Q: A threonine on a helix of chemotaxis protein CheC, from Petrotogaceae, lies against both a strand and a helix of a 73-residue minibinder.

The target, CheC, is: MPENEDRILNQSELDSLLGGLNNTDDPKESEEPSTVDEKLDALLDMIGEIANITMGSGATTLSTLLRRKIEIQYPQTDIIKFKNIITNFEGENVVVTVEYKKGLYGLNTLVLPLNLTNIIADLMLGKDLENIEERELDDISLSAVSEAMNQMMGTASTALSDFLKTNIDISPPSSRVVNFSEANIEFPPIETDKEAYVISIKFNVKINGIAETTFWQFIPMKFAQKIRELVEKTFGKTTEDEESSKNSNTQKRSNSNVIKEKKVKVQPVEFGEFEKKEEPISPNIDLSKLELLLDVPLELKVELGSTKLNLREILELHEGSMIQLNKLAGEPLDIYANGRLIARGEVVVIDENFGIRVTEIVSLRERMKTLK

The starting binder is: MKKLKITESYTVSIYAESDERTLDISLTMKTEKAAKIFKKEAEKVIYELYKGDKGELIVEIRVVKTITIKVVN

This is the structural model for those sequences.
């Protein structure tokens, strides 16, 4: 019996997306809604992670082309109807269409705002951006954007192929300017049914010293489901894991590092005694006073072995503090908030990188003296 | 009084430089596993981009864990 169409999302999945609107009647609480929500959330989480890794790999190539630092935040993923894509944009944008022809199939699109594409074009053409004006893209600029996108998407598709362990091939991406304020917009037909759902992936991008902006990727639901199938084939069902103490340790073990003998010999041995220790702390703390501190920027200075990082300041920390690290330093292990000692940590080495693991929270009594 | 919501993220920062080009990127992700995967993929990209470049290659890769804590009503 052929189903007229195989709905990837049913109505109850739609209802969970809309906030569980099974309120028309008392739903049978125990059965379905939570399971559907969990499957949808897991799909979105998996797609976001894969898109982040692959697009991040593509952006590595872009960084080289632009000669600028590029920072990318974890994307926001959502499900929307195909027909609603165009209502989310105004004015001119560049739409990049990517057709997958082997391993995965279908059209994906990127939507790049005009300011981002002006920046890309100018940097590709060797211009300094101190006086960039928003402008329409001329043919040379659009060609430069198209070249950058071709290289980025080539790298991204290769990263996706490596991740999925599947041979994936794409057509050369096509780029064109679309004015979303016009009356008759033709968006690339990533779905044939305008009521069908697609996944929206929004990336926040910072091009250091120039701009903070966004771009979007849209993929068909069947494309996302195929990715899930390939992930399960390649990695088994254990791909969701493990925040629960399940086992990164086993992973460490299987890294054949019998331990650190091999590494210690190979590594420059400056920090051999900084290792391991502690369990995390999760005390029951009254945090109403911490709200006043959440707007204070936290910077931690970390000293790295080579290639000069400039830390600016020492960040304040406590049990429940935000820690944002943009650089690492091998300084004394005390952690201060507002000039007060709040925690201690150790420098760790992870795959030749440095990090800080908070190992001790200074007693609550000492910290409360500063929060009154 | 409300409880804390604690979230974790990982930022992988990569700097590479030769006489011919510079690469500088940061990517933030949710899990240590994803950070390790991206680091591995980035190393492949660095190899392919730089294998023919002149001069000394300098590479620095960092993984930074960020803990974000928010008061939940």
């Amino acid at each position: 019996m052929p189903e007229n169409e195989d709905r990837i999302l049913n109505q109850s999945e739609l209802d969970s997306l809309l906030g569980g609107l099974n309120n028309t009647d008392d739903p049978k609480e125990s059965e379905e809604p939570s399971t559907v929500d969990e499957k949808l959330d897991a799909l979105l989480d998996m797609i976001g992670e894969i898109a982040n890794i692959t697009m991040g790999s593509g952006a590595t190539t872009l960084s080289t082309l632009l000669r600028r630092k590029i920072e990318i935040q974890y994307p926001q993923t959502d499900i929307i109807k195909f027909k609603n894509i165009i209502t989310n944009f105004e004015g001119e944008n560049v739409v990049v269409t990517v057709e997958y022809k082997k391993g995965l199939y279908g059209l994906n699109t990127l939507v790049l705002p005009l300011n981002l594409t002006n920046i890309i074009a100018d940097l590709m053409l060797g211009k300094d951006l101190e006086n960039i004006e928003e402008r329409e893209l001329d043919d040379i600029s659009l060609s430069a954007v198209s070249e950058a996108m071709n290289q980025m998407m080539g790298t991204a598709s290769t990263a996706l192929s490596d991740f999925l362990k599947t041979n994936i091939d794409i057509s050369p991406p096509s780029s064109r300017v679309v004015n979303f304020s016009e009356a008759n917009i033709e968006f690339p037909p990533i779905e044939t049914d305008k009521e069908a759902y697609v996944i929206s992936i929004k990336f926040n991008v910072k091009i250091n010293g120039i701009a903070e902006t966004t771009f979007w990727q849209f993929i068909p639901m069947k494309f996302a489901q195929k990715i899930r199938e390939l992930v399960e084939k390649t990695f088994g069902k254990t791909t969701e894991d493990e925040e629960s103490s399940k086992n990164s340790n086993t992973q460490k073990r299987s890294n054949s590092n019998v331990i650190k003998e091999k590494k210690v010999k190979v590594q420059p041995v400056e920090f051999g005694e900084f290792e391991k220790k502690e369990e995390p702390i999760s005390p029951n703390i009254d945090l109403s006073k911490l709200e006043l501190l959440l707007d204070v920027p936290l910077e931690l200075k970390v000293e790295l072995g080579s290639t000069k990082l400039n830390l600016r300041e020492i960040l304040e920390l406590h049990e429940g503090s935000m820690i944002q690290l943009n650089k690492l330093a091998g300084e004394p292990l005390d952690i201060y908030a507002n000039g007060r000692l709040i925690a201690r940590g150790e420098v760790v080495v992870i795959d030749e990188n440095f990090g800080i693991r908070v190992t001790e929270i200074v007693s609550l009594r000492e910290r409360m003296k500063t929060l009154k | 009084m409300k409880k804390l919501k604690i979230t974790e993220s990982y930022t992988v920062s990569i700097y590479a430089e030769s006489d011919e080009r510079t690469l500088d990127i940061s990517l933030t992700m949710k899990t240590e596993k994803a950070a390790k995967i991206f680091k591995k993929e980035a190393e492949k990209v660095i190899y392919e981009l730089y294998k023919g470049d002149k001069g000394e290659l300098i590479v620095e890769i960092r993984v930074v864990k960020t803990i974000t804590i928010k008061v939940v009503n």

How are substitutions in this binder judged?

A: Each design is compared with the running best, initially the starting binder. All structures and binding changes are computed predictions, not measurements.

Q: Is the p.Ala34Asp design expected to bind the target worse?

A: Yes, far worse. Ala34, on the binder's helix, rests against target Glu49, and with aspartate the binder has no reliable placement. A larger, negative side chain probably both crowds and repels that glutamate.

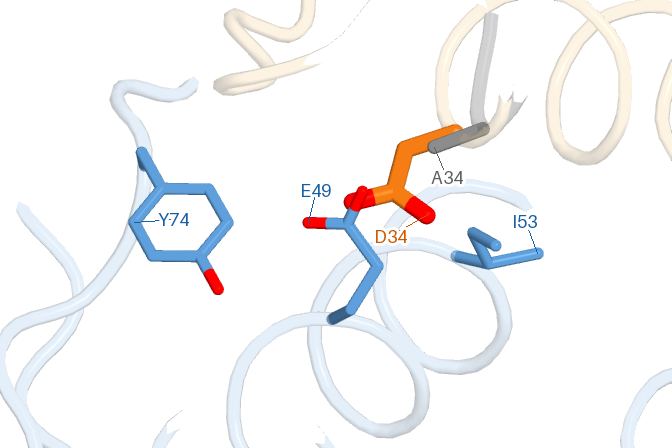
The p.Ala34Asp substitution, with the old side chain gray, the new one orange, and target Glu49, Ile53 and Tyr74 blue. Here and below, any dashes link polar atoms that lie close in one sampled model; some don't hold up in repeat predictions, and the text doesn't count them.

Q: Is the p.Arg21His version predicted to be a better binder than the running best?

A: No, they're on par. Arg21, on the binder's second strand, leans on target Thr64, whereas histidine finds no lasting partner. The binder shifts, bringing its Lys2, Tyr10 and Glu41 against target Glu291, Leu304 and Asp162 respectively, which may offset the loss.

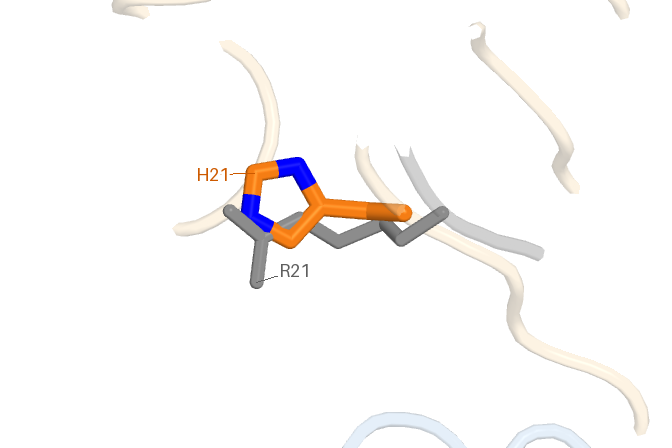
The p.Arg21His substitution, with no target residue near enough to draw.

Q: Does the p.Ile25Ser design bind less well in the predictions?

A: Yes, much less well. Ile25, on the binder's second strand, covers target Ala59 and Thr60, and serine leaves the complex uncertain. A small polar group presumably cannot replace the hydrocarbon that buries their methyl groups.

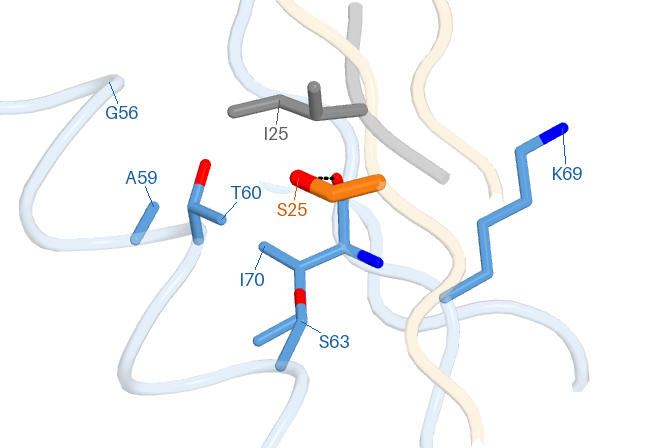
The p.Ile25Ser substitution, with target Gly56, Ala59, Thr60 and Ile70.

Q: Is predicted binding diminished with p.Phe38Pro?

A: Yes, greatly. The binder's Phe38 lies over target Gly56, where the absence of a side chain lets a ring approach closely. With proline, no convincing arrangement emerges. Losing the ring and distorting the binder's helix could both contribute.

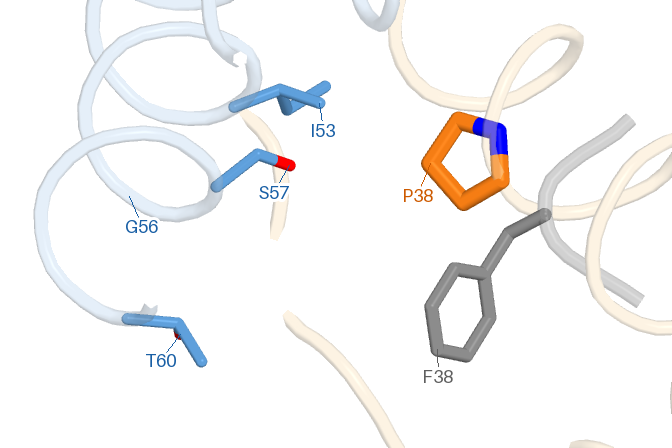
The p.Phe38Pro substitution, with target Ile53, Gly56, Ser57 and Thr60.

Q: What is the computed effect of p.Ile67Val on binding?

A: Neutral: it is about the same. Neither residue holds a consistent target contact from this spot on the binder's third strand, so trimming a carbon seems to cost little. The binder moves, and its Ala34 picks up target Ile53.

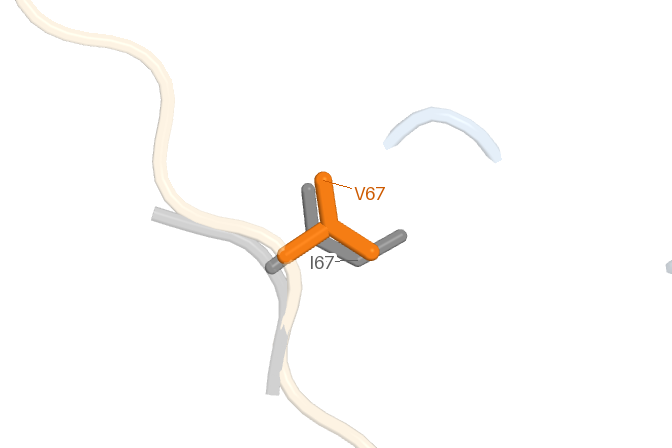
The p.Ile67Val substitution, with no target residue in drawing range.

Q: Is p.Leu49Glu expected to make binding worse?

A: Yes, far worse. Leu49, on the binder's helix, only grazes target Thr64, yet glutamate leaves no dependable binding position. That light contact alone doesn't explain so large a loss.

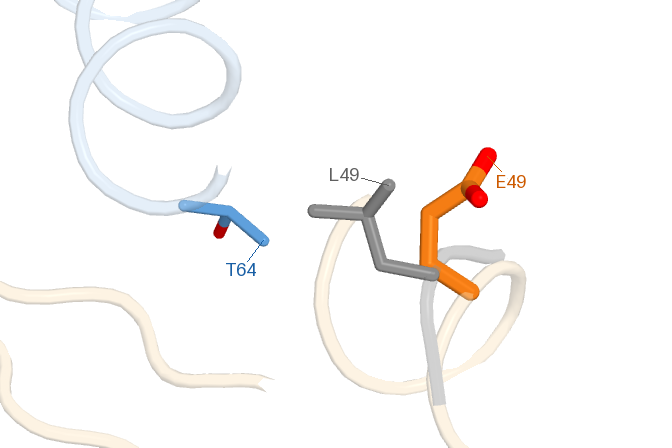
The p.Leu49Glu substitution, with target Thr64.

Q: Does p.Tyr50Glu give a better predicted binder than the running best?

A: No, a poorer one. Tyr50, next along the binder's helix, also brushes target Thr64. Glutamate keeps no stable contact, and the binder shifts. This end of the helix may prefer bulky, uncharged groups, though the contacts offer little evidence.

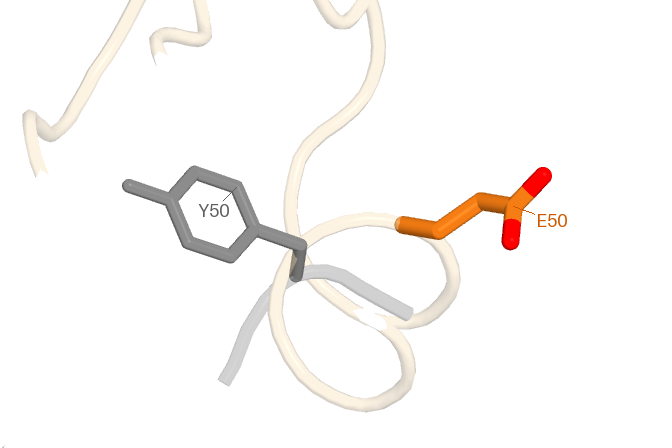
The p.Tyr50Glu substitution, with no target residue close enough to show.

Q: Is the p.Ile25Trp design modelled as binding less well?

A: Yes, far less well. Where the binder's isoleucine fits against target Ala59 and Thr60, tryptophan yields no trustworthy complex. Taken with serine, this suggests a space that needs a hydrophobic side chain of moderate size. The starting binder remains the running best.

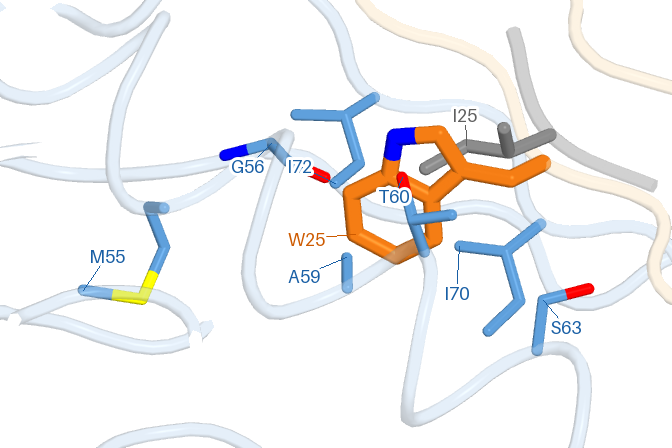
The p.Ile25Trp substitution, with target Met55, Ala59, Thr60, Ile70 and Ile72.

Q: Is computed binding diminished in the p.Leu23Gly design?

A: No, it is enhanced, and this becomes the running best. Leu23, on the binder's second strand, sits against target Thr60, while glycine merely skims target Ser63 and Thr64. The binder resettles, adding contacts from its Ile25, Ile46 and Leu49 to target Ile70, Thr60 and Thr61 respectively. Removing the leucine plausibly makes room for these other side chains.

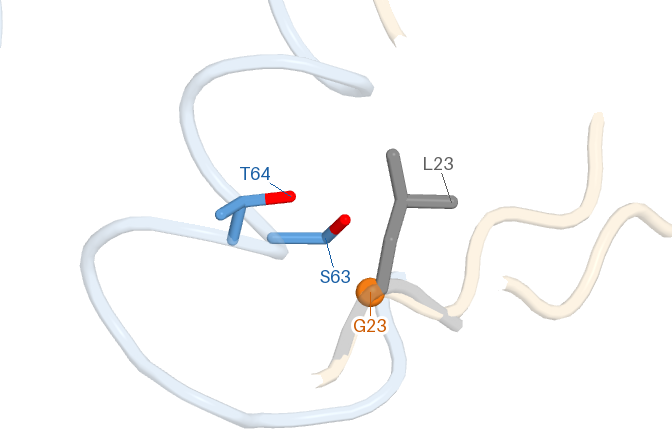
The p.Leu23Gly substitution, with target Ser63 and Thr64.

Q: With Gly23 carried forward, how does p.Val45Ser affect predicted binding?

A: Unfavourably: binding suffers. Val45, on the binder's helix, nestles among target Thr60, Thr61 and Thr155. Serine makes only glancing contact with target Ser57, Thr60 and Thr155, and as the binder shifts, its Thr28 loses target Gln73. Although threonines are polar, their methyl groups probably make this patch better suited to valine.

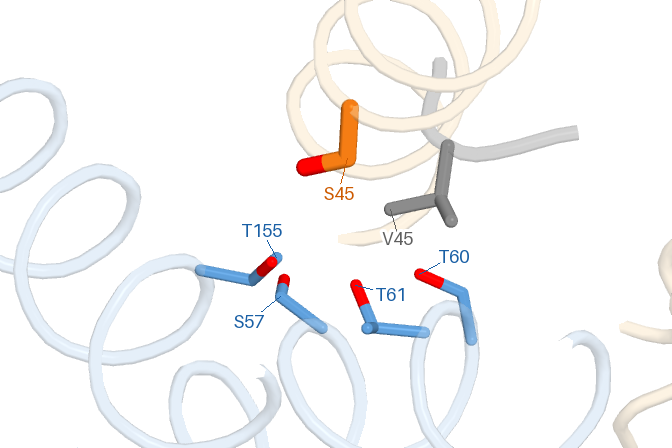
The p.Val45Ser substitution, with target Ser57, Thr60, Thr61 and Thr155.

Q: Is the p.Lys2Glu design expected to bind worse?

A: No, about equally. The binder's placement changes, but neither lysine nor glutamate in its opening loop engages the target steadily here, which may explain why reversing the charge matters little.

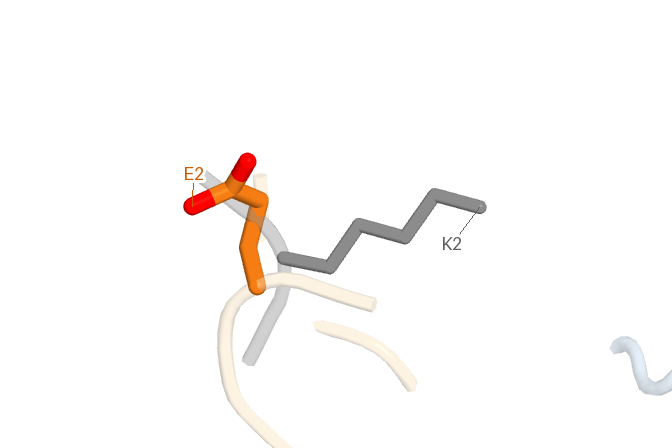
The p.Lys2Glu substitution, with no target residue near enough to appear.

Q: Is the p.Leu4Thr version a better binder in the predictions?

A: No, it is level with the running best. The binder shifts, but this position on its first strand lacks a regular target partner with either residue. Leucine stays.

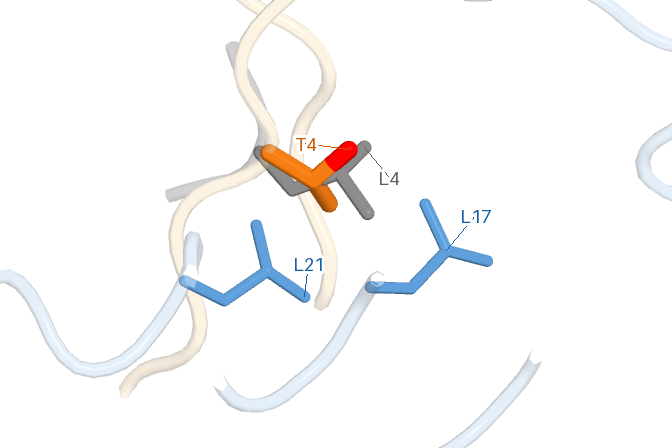
The p.Leu4Thr substitution, with target Leu17 and Leu21.

Q: Is the p.Glu43Leu design predicted to bind less well than the running best?

A: No, better, so the substitution joins Gly23. Glu43, on the binder's helix, scarcely reaches target Leu317, whereas leucine settles against target Leu309, Ile314 and Leu317. This hydrophobic patch likely favors a side chain that can be buried without stripping water from a charge. Binder Tyr10, Tyr47 and Ile61 also gain contacts with target Leu304, Ile314 and Thr307 respectively, although binder Thr31 loses its hydrogen bond to target Glu49.

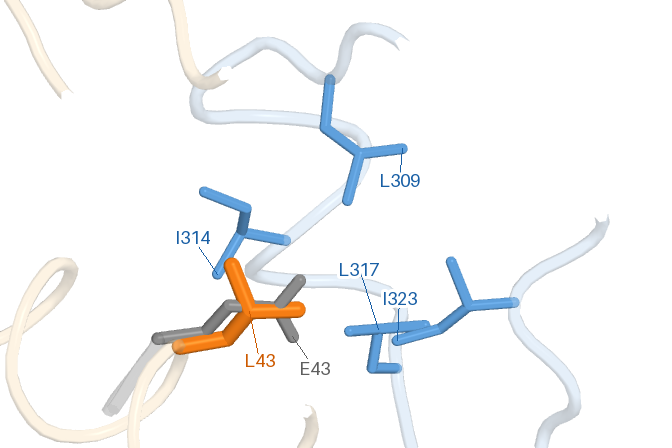
The p.Glu43Leu substitution, with target Leu309, Ile314, Leu317 and Ile323.

Q: Is modelled binding diminished with p.Lys39Phe?

A: No, it is about unchanged. Lys39, on the binder's helix, lightly touches target Ile323 and Leu325, while phenylalanine presses against Ile323. Binder Thr31 regains its hydrogen bond to target Glu49, and binder Ile69 meets target Leu300. The added contacts bring no clear benefit, for reasons that aren't apparent, and lysine stays.

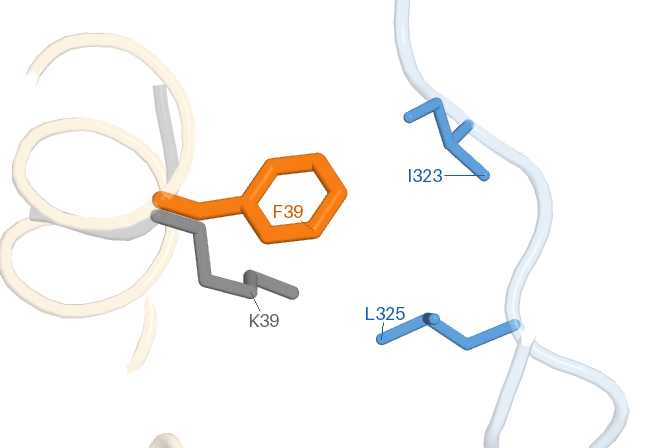
The p.Lys39Phe substitution, with target Ile323 and Leu325.

Q: Which design is best overall?

A: The one carrying p.Leu23Gly and p.Glu43Leu. It is predicted to bind far better than the start, with a confidently modelled interface.

Its sequence is: MKKLKITESYTVSIYAESDERTGDISLTMKTEKAAKIFKKEALKVIYELYKGDKGELIVEIRVVKTITIKVVN

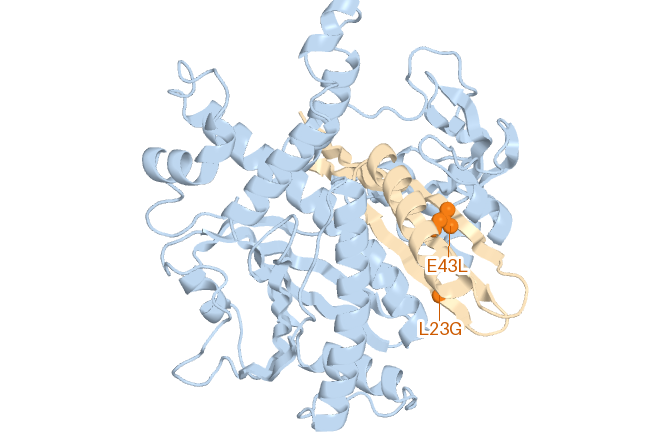
The whole final complex, with the target pale blue, the binder pale orange, and the p.Leu23Gly and p.Glu43Leu positions as orange spheres.

Q: What does this target want from a binder?

A: The predictions favor strand pairing at two sites, supported by side chains from a helix. In the best design, binder Asp24, Ser26 and Thr28 form backbone hydrogen bonds along target Ile70, Ile72 and Tyr74. The binder's third strand, from Val59 to Ile69, pairs similarly with the target between Leu298 and Leu309. Salt bridges join binder Lys44, Glu60 and Arg62 to target Asp162, Lys308 and Glu303, though no substitution tests these.

Among binder side chains, the predictions favor a medium hydrophobic residue at 25, small alanine at 34, phenylalanine at 38 over the target's glycine, leucine at 43 in the hydrophobic patch, and valine at 45 among the threonines. Glycine at 23 appears to leave room for other residues to fit. They disfavor acidic residues at 34, 49 and 50, serine at 25 or 45, tryptophan at 25, and proline at 38 within the helix.